# Designing a nanobody against a bacterial anti-sigma factor antagonist

Target, the anti-sigma factor antagonist: MEVKSFVEEKTLIVAPSGKLDTFNAPKFGLELARLLEDKPESCLLDLSGVSFLSSSGLQVLLAGAKTSKKEGIQYRVFGMEEMVKDVFFLSGFDNFIESFETKQEALA

Starting nanobody, numbered sequentially: QVQLVETGGGLVQAGGSLRLSCAASGSTSGILNMGWFRQAPGKEREFVATIYLAEDTTYYADSVKGRFTISRDNGKNMVYLQMHSLKPEDTAIYYCAALVYFGGEGNKVVVYWGQGTQVTVSS

Backbone model:
């Protein structure tokens, strides 16, 4: 699993690619936690490269949301494919994490 | 495998009410959430409501908050969607969905779908 990250005008953008499964989700979670330690104003997850979202992947997203709330960081996701979106909404995660169809919508 | 069967769809006038039911059968021990999605002709499927079975915690799409209520039977794999103040824009095929956890490799979660039940709201 590859994770791309960069800061754009005080927004941390994080783009994991591949499967957020039992093997990759913990590694992504550690990287996300490390990036959030810099306390950006916003964190935007580009999920367009994510093909699979396990229960471990959901927990990592939730952990990032909890950290961001604690630190006053705006935390948003965008670009979910249909199957990932079904899991995200049916699990109730839309109530904890703002989600958008596009990067432009998520930046507004 | 999980099988989902919806009942309760039909034709109703605007302002009316309907109650949808969904029965889950088969390998139901791994169900985390049950919920409802809907799809109007020519539109993408949209989330309606979900219930987290371990805590009975409910969540709703903004478009249905205050009008729809999701609930379940004690000790049964039955979920209900009570719909009030129905509008023509609520016309859609309503699908029951179950979020199922599988132990083993990946700790996979999978969404199972019912066949759908038609709800038609006339003006």
């Amino acid at each position: 699993m590859e994770v791309k990250s960069f800061v754009e005008e005080k927004t941390l953008i994080v783009a994991p690619s591949g499967k957020l499964d039992t093997f990759n989700a913990p590694k992504f979670g550690l990287e996300l936690a490390r990036l959030l330690e810099d306390k950006p104003e916003s964190c935007l997850l580009d999920l367009s490269g994510v093909s699979f979202l396990s229960s471990s992947g959901l927990q990592v997203l939730l952990a990032g949301a909890k950290t961001s709330k604690k630190e006053g960081i705006q935390y948003r996701v965008f670009g979910m494919e249909e199957m990932v979106k079904d899991v995200f909404f049916l699990s109730g995660f839309d109530n904890f994490i703002e989600s958008f169809e596009t990067k432009q919508e998520a930046l507004a | 495998q999980v099988q989902l069967v919806e009942t309760g769809g039909g034709l109703v006038q605007a302002g009316g009410s309907l109650r949808l039911s969904c029965a889950a059968s088969g390998s139901t021990s791994g169900i985390l959430n049950m919920g409802w999605f809907r799809q109007a002709p020519g539109k993408e499927r949209e989330f309606v409501a979900t219930i987290y079975l371990a805590e009975d915690t409910t969540y709703y799409a903004d478009s249905v908050k205050g009008r729809f209520t999701i609930s379940r039977d004690n000790g049964k794999n039955m979920v209900y969607l009570q719909m009030h103040s129905l509008k023509p824009e609520d016309t859609a095929i309503y699908y029951c969905a179950a979020l199922v956890y599988f132990g083993g490799e990946g700790n996979k979660v999978v969404v199972y779908w019912g066949q759908g039940t038609q709800v038609t709201v006339s003006s």

All complex structures here are computed, and effects on binding are inferred from them rather than measured.

## The CDR3 face

Would ordering G106K, V109L and V111Y give me a better predicted binder? In CDR3, Gly106's backbone hydrogen-bonds to target Thr22. Val109 rests on target Ser54, Ser55 and Val87, and Val111 on target Asp86, Val87 and Leu90.

Prediction: No, a far worse binder, with no reliable placement on the target. All three replacements add bulk, so crowding is plausible.

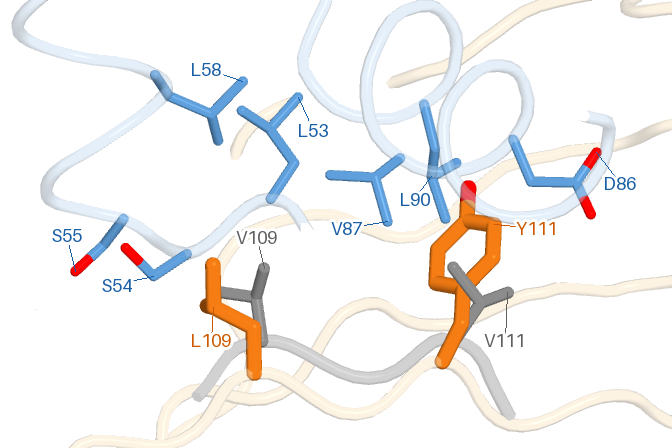
V109L and V111Y are overlaid on the earlier pose near target Ser55, Val87 and Leu90, with old side chains gray, new ones orange and target residues blue. Dashes in these pictures mark polar contacts in a single prediction; some don't hold up in repeat predictions, and the text doesn't count them.

Suppose someone swapped in Y52T and N107D. Would that be a predicted upgrade? Tyr52 in CDR2 has no steady contact, while Asn107 in CDR3 hydrogen-bonds to target Thr22 and Ser55.

Prediction: Yes, an upgrade, and the new running best. Asp107 keeps the backbone bond to Ser55 and trades the Thr22 bond for one to target Ser56. A carboxylate may suit this hydroxyl-rich patch, though Thr52, still out of contact, could help indirectly.

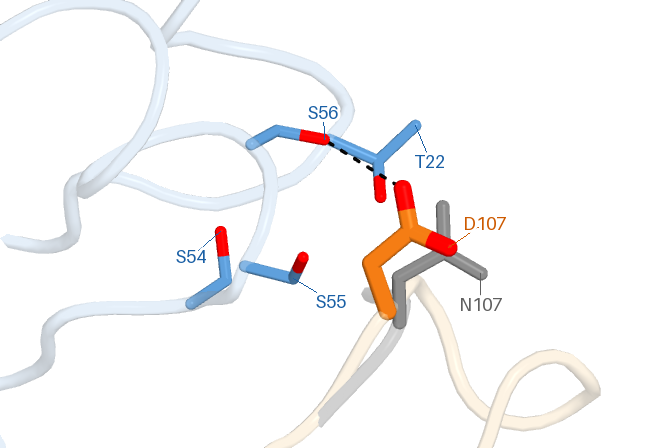
N107D is shown with target Thr22, Ser55 and Ser56.

Do D56G, Y101L and K108R bring about stronger modelled binding than the running best? Asp56 in CDR2 has no steady contact; in CDR3, Tyr101 lies against target Ser55 and Lys108 against target Phe52.

Prediction: No, binding roughly matches, and the variant is set aside. Arg108 retains Phe52, Leu101 only grazes Ser55, and binder Val109 loses it. Binder Phe37 reaches target Phe89, while binder Glu44 pairs with target Lys85 but nears the like-charged target Glu101. Gains and losses may cancel.

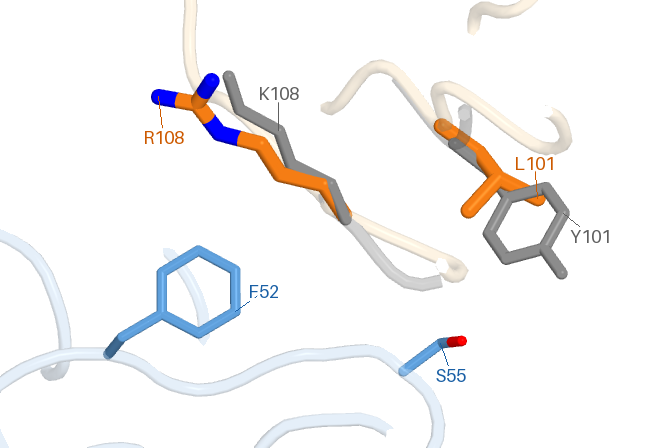
K108R and Y101L are shown with target Phe52 and Ser55.

Predict the outcome of L99T, D107T and V111F on complex formation. Leu99 in CDR3 covers target Val87, Leu90 and Ser91, Asp107 bonds to target Ser55 and Ser56, and Val111 sits on target Asp86, Val87 and Leu90.

Prediction: Complex formation is strongly disfavoured, and no trustworthy pose emerges. Reduced hydrophobic cover at 99, the lost carboxylate or a bulky ring at 111 could each be responsible.

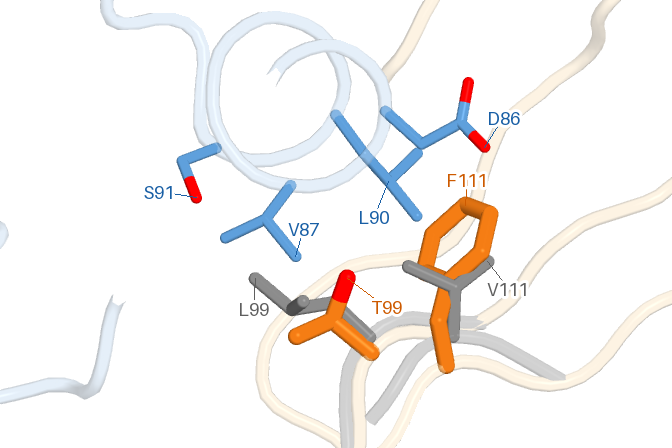
V111F and L99T are overlaid on the earlier pose beside target Asp86, Val87 and Leu90.

## Around target Leu90

Do T50F and Y59F push the predicted affinity up or down? In CDR2, Thr50 touches target Leu90 and hydrogen-bonds to its backbone, while Tyr59 lies over target Gly92, Asn95 and Phe96.

Prediction: Far down, with the binder's position uncertain. Both replacements remove a hydroxyl. T50F is the likelier cause, since it puts a large ring in place of a small hydrogen-bonding side chain.

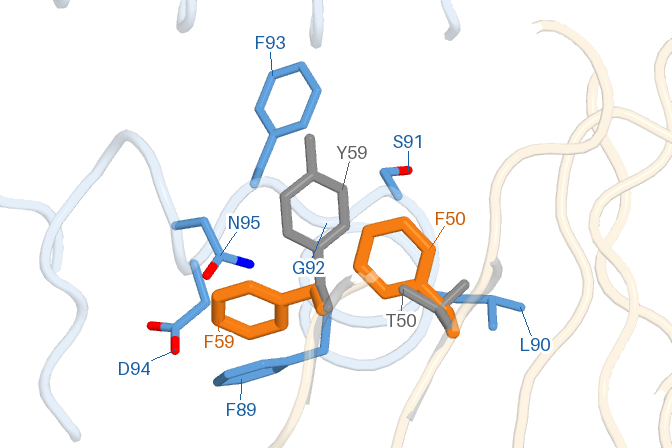
T50F and Y59F are overlaid on the earlier pose near target Leu90, Gly92 and Asn95.

Would ordering N33R, L99E and K108S give me a better predicted binder? Asn33 in CDR1 bonds to the backbone of target Leu90, Leu99 covers that same leucine and its neighbours, and Lys108 touches target Phe52.

Prediction: No, a much worse one, lacking a dependable pose. Charges beside a hydrophobic patch are probably costly to bury, and serine may be too short to reach Phe52.

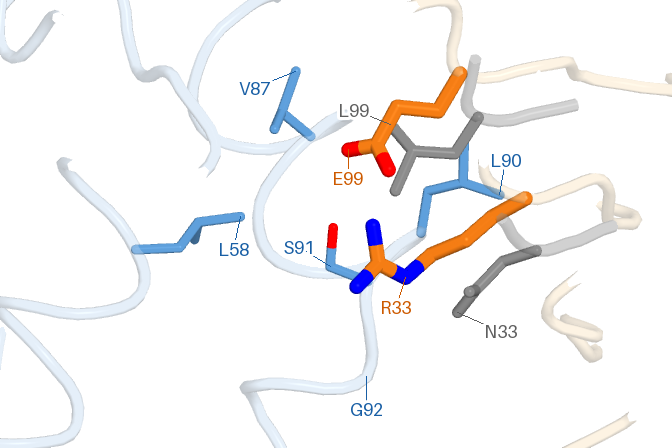
L99E and N33R are shown with target Val87, Leu90 and Ser91.

## CDR3 beside target Thr22 and Phe52

Suppose someone swapped in F102L, G103P and K108R. Would that be a predicted upgrade? In CDR3, Phe102 and Gly103 make no lasting contact, and Lys108 leans on target Phe52.

Prediction: Yes, an upgrade that becomes the running best. Arg108 stays on Phe52, and the other two remain out of contact. Binder Val109 gains a backbone-to-backbone bond with target Leu53, and binder Asp107 switches from target Ser56 to Thr22. Proline may steady the loop, but no replacement is tested alone.

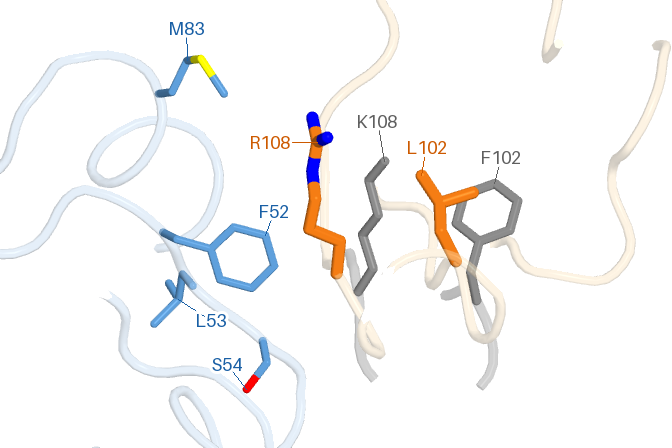
K108R and F102L are shown near target Phe52, Leu53 and Met83.

Do L99G and D107N bring about stronger modelled binding than the running best? Leu99 covers target Val87, Leu90 and Ser91; Asp107 hydrogen-bonds to target Thr22 and Ser55.

Prediction: No, binding weakens greatly and the pose is unreliable. The starting design docks with Asn107, so suspicion falls mainly on glycine, which would leave the hydrophobic patch uncovered.

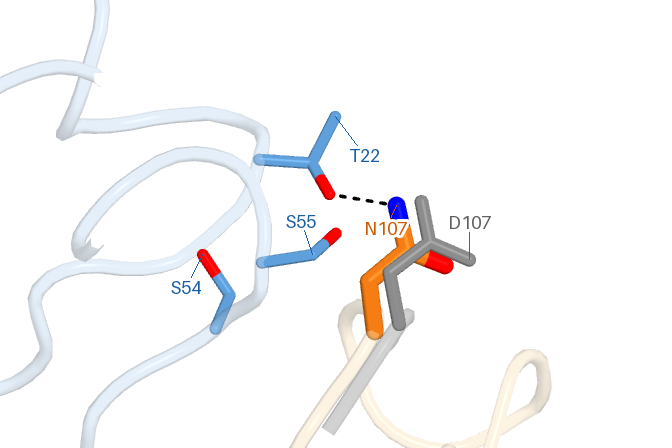
D107N is shown with target Thr22, Ser54 and Ser55.

Predict the outcome of E105I and D107T on complex formation. Glu105 in CDR3 brushes target Phe52, and Asp107 bonds to target Thr22 and Ser55.

Prediction: Complex formation is heavily disfavoured. Ile105 just grazes target Phe23, Thr107 makes only glancing contacts, and binder Val109 loses its bond to target Leu53. A branched side chain at 107 may disturb the loop's hydrogen bonding.

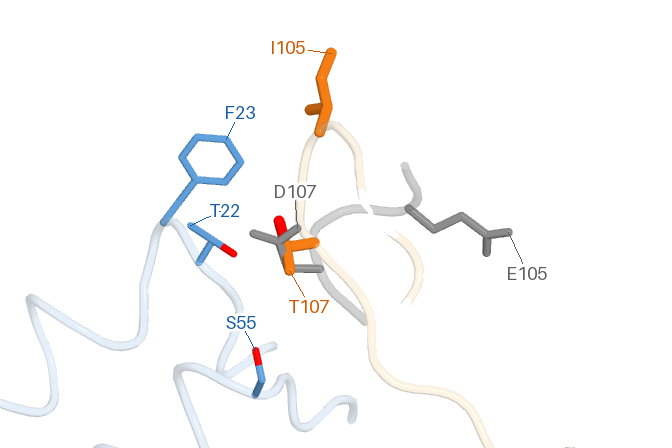
D107T and E105I are shown with target Thr22, Phe23 and Ser55.

What is your opinion of D107T with V111Q: does predicted affinity go up or down? Asp107 holds target Thr22 and Ser55, while Val111 meets target Asp86, Val87 and Leu90.

Prediction: Sharply down, with no convincing pose. Every variant carrying Thr107 fares badly, though a polar glutamine beside Val87 and Leu90 could also hurt.

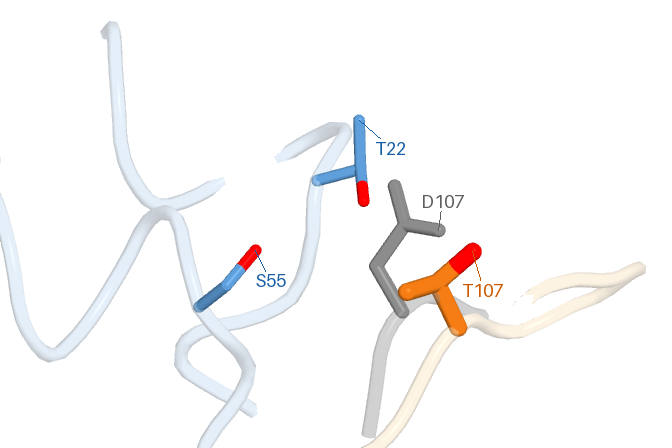
D107T is overlaid on the earlier pose beside target Thr22 and Ser55.

Would ordering T50S, G106N and V109F give me a better predicted binder? Thr50 bonds to target Leu90 and Gly106 to target Thr22. Val109 bonds to the backbone of target Leu53 and touches target Ser55 and Leu58.

Prediction: No, a worse binder. Ser50 preserves its bond, but Asn106 instead rests on target Asp21 and Phe52. Phe109 adds target Ser54 and Val87 yet loses the Leu53 bond. Although binder Glu44 pairs with target Lys85, binder Val111 leaves target Asp86 and Val87, and binder Tyr59 leaves target Phe96. The ring may wedge the surfaces apart.

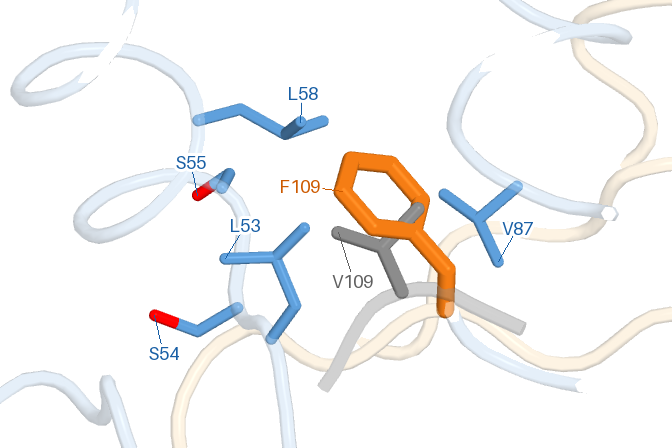
V109F is shown with target Leu53, Leu58 and Val87.

## The ends of CDR3 and the neighbouring loops

Suppose someone swapped in L99E, Y101H and V110S. Would that be a predicted upgrade? Leu99 covers target Val87, Leu90 and Ser91, Tyr101 touches target Ser55, and Val110 skims Val87.

Prediction: No, a large downgrade. The binder shifts, and none of the new residues holds a contact. Losing the hydrophobic side chain at 99 again seems the likeliest cause.

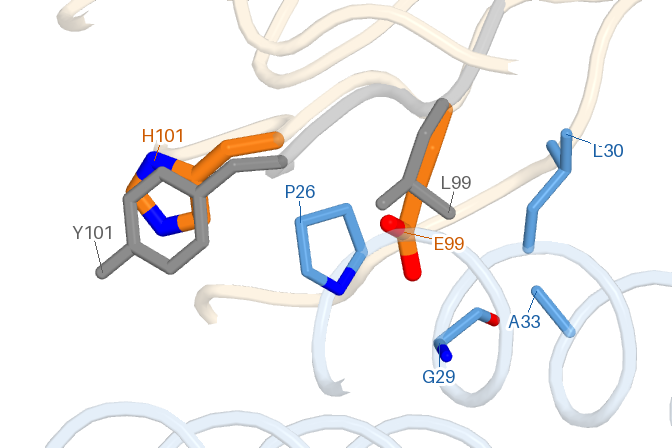
L99E and Y101H are shown with the old binder overlaid on the new pose, near target Pro26, Leu30 and Ala33.

Do Y101L, G104D and V111P bring about stronger modelled binding than the running best? Tyr101 touches target Ser55, Gly104 has no steady partner, and Val111 sits on target Asp86, Val87 and Leu90.

Prediction: Yes, stronger binding results, making this the running best. Pro111 lies against target Met83 and Asp86, Leu101 grazes Ser55, and Asp104 stays out of contact. Binder Asp107 loses its hydrogen bond to target Thr22. Compact, rigid proline may fit where larger residues seem not to, although its share of the gain is unknown.

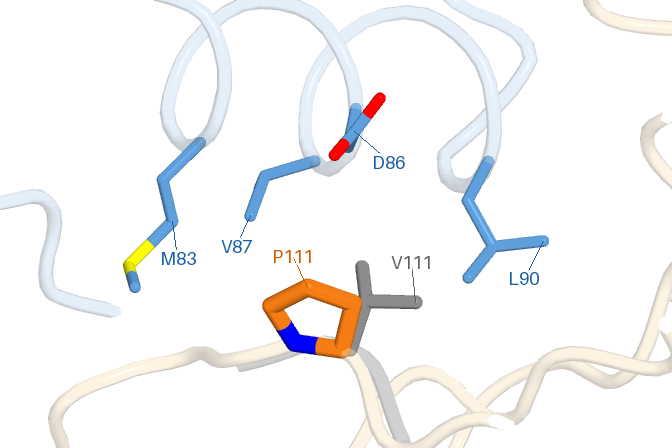
V111P is shown with target Met83, Asp86, Val87 and Leu90.

Predict the outcome of G30S, M34V and L53I on complex formation. Gly30 in CDR1 and Leu53 in CDR2 have no steady contact, and Met34 in CDR1 brushes target Leu90.

Prediction: Complex formation is essentially unaffected, so the running best stays. The contacts are unchanged, as might be expected of peripheral positions.

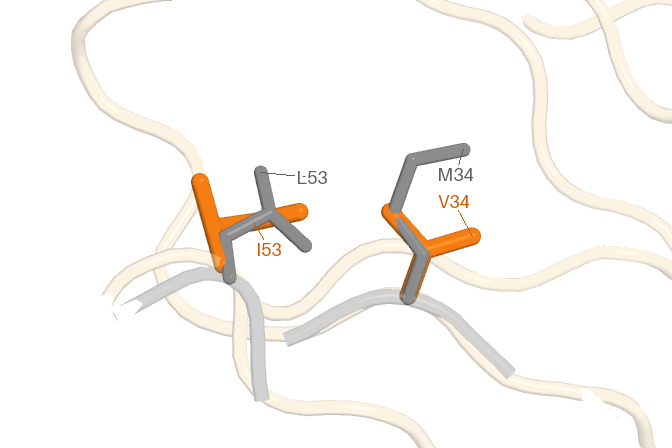
M34V and L53I are shown with no target residue close enough to draw.

Do A97G and R108Y push the predicted affinity up or down? Ala97, at the base of CDR3, touches target Leu90, and Arg108 lies on target Phe52.

Prediction: Down, by a wide margin. Gly97 loses Leu90, although binder Asn33 now rests against it. Tyr108 spreads over target Lys19, Asp21, Phe52 and Ser54. The wider contact does not rescue the variant, perhaps because alanine's methyl fills a central gap.

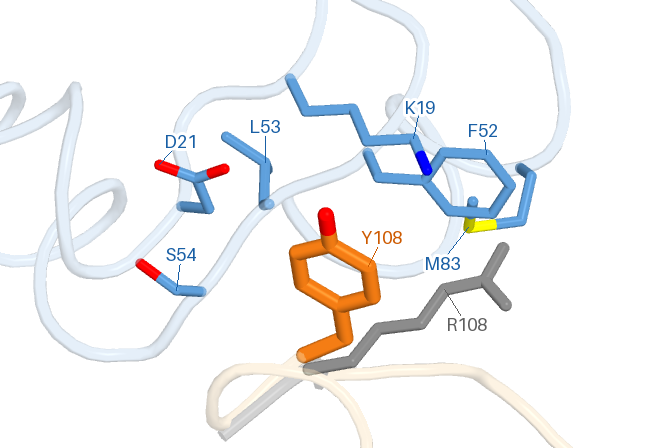
R108Y is shown with target Lys19, Asp21, Phe52 and Ser54.

Would ordering D107E, R108Q and V109Y give me a better predicted binder? Asp107 touches target Thr22 and Arg108 target Phe52. Val109 rests on target Ser54, Ser55, Leu58 and Val87. The backbones of Asp107 and Val109 bond to those of target Ser55 and Leu53.

Prediction: No, a far worse binder. Gln108 and Tyr109 keep the same packing partners and Glu107 hydrogen-bonds to Ser55, but both backbone pairings vanish. Larger side chains at 107 and 109 probably hold the main chains apart.

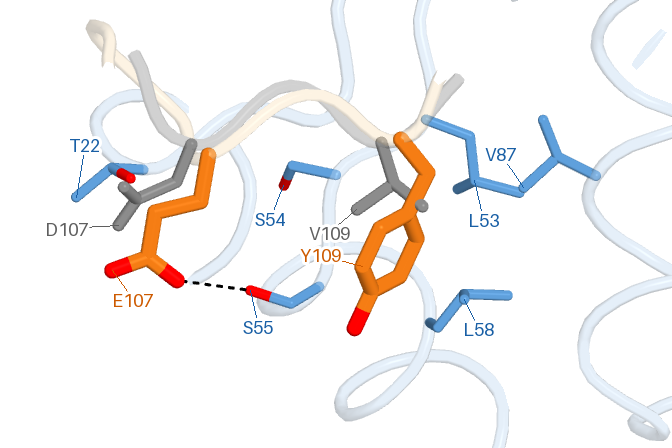
V109Y and D107E are shown with target Thr22, Leu53, Ser55 and Leu58.

Suppose someone swapped in G30S, M34V and D56G. Would that be a predicted upgrade? Only Met34 reaches the target, lightly, at Leu90.

Prediction: No, more of a wash, and the running best is kept. None of the new residues makes a steady contact, suggesting these positions contribute little.

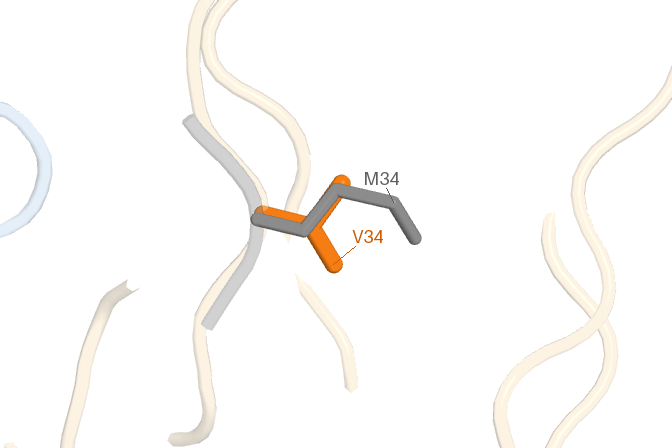
M34V is shown with no target residue close enough to draw.

## The whole interface

The overall best carries Y52T, Y101L, F102L, G103P, G104D, N107D, K108R and V111P. It has a confidently modelled interface and is predicted to bind far better than the start.

Final nanobody: QVQLVETGGGLVQAGGSLRLSCAASGSTSGILNMGWFRQAPGKEREFVATITLAEDTTYYADSVKGRFTISRDNGKNMVYLQMHSLKPEDTAIYYCAALVLLPDEGDRVVPYWGQGTQVTVSS

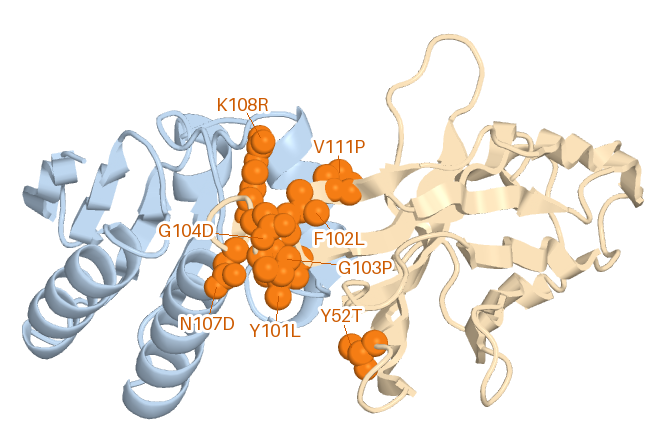
The final complex shows the target in pale blue, the binder in pale orange and the changed side chains as orange spheres.

The predictions favour snug hydrophobic cover of target Val87, Phe89 and Leu90, supplied by binder Phe37, Phe47, Ala97 and Leu99. Small polar side chains at binder positions 33 and 50 bond to Leu90's backbone. Around this core, binder Tyr59 covers target Gly92, Asn95 and Phe96, binder Arg45 forms salt bridges with target Glu82 and Asp86, and binder Trp113 rests on Asp86.

In CDR3, they favour Asp107 and Val109, whose backbones pair with target Ser55 and Leu53, a long basic side chain at 108 against target Phe52, and compact proline at 111. Because replacements come in groups, the cautions are inferences: avoid shrinking or charging Leu99, removing Ala97's methyl, placing threonine or glutamate at 107, and adding bulk at 50, 109 or 111.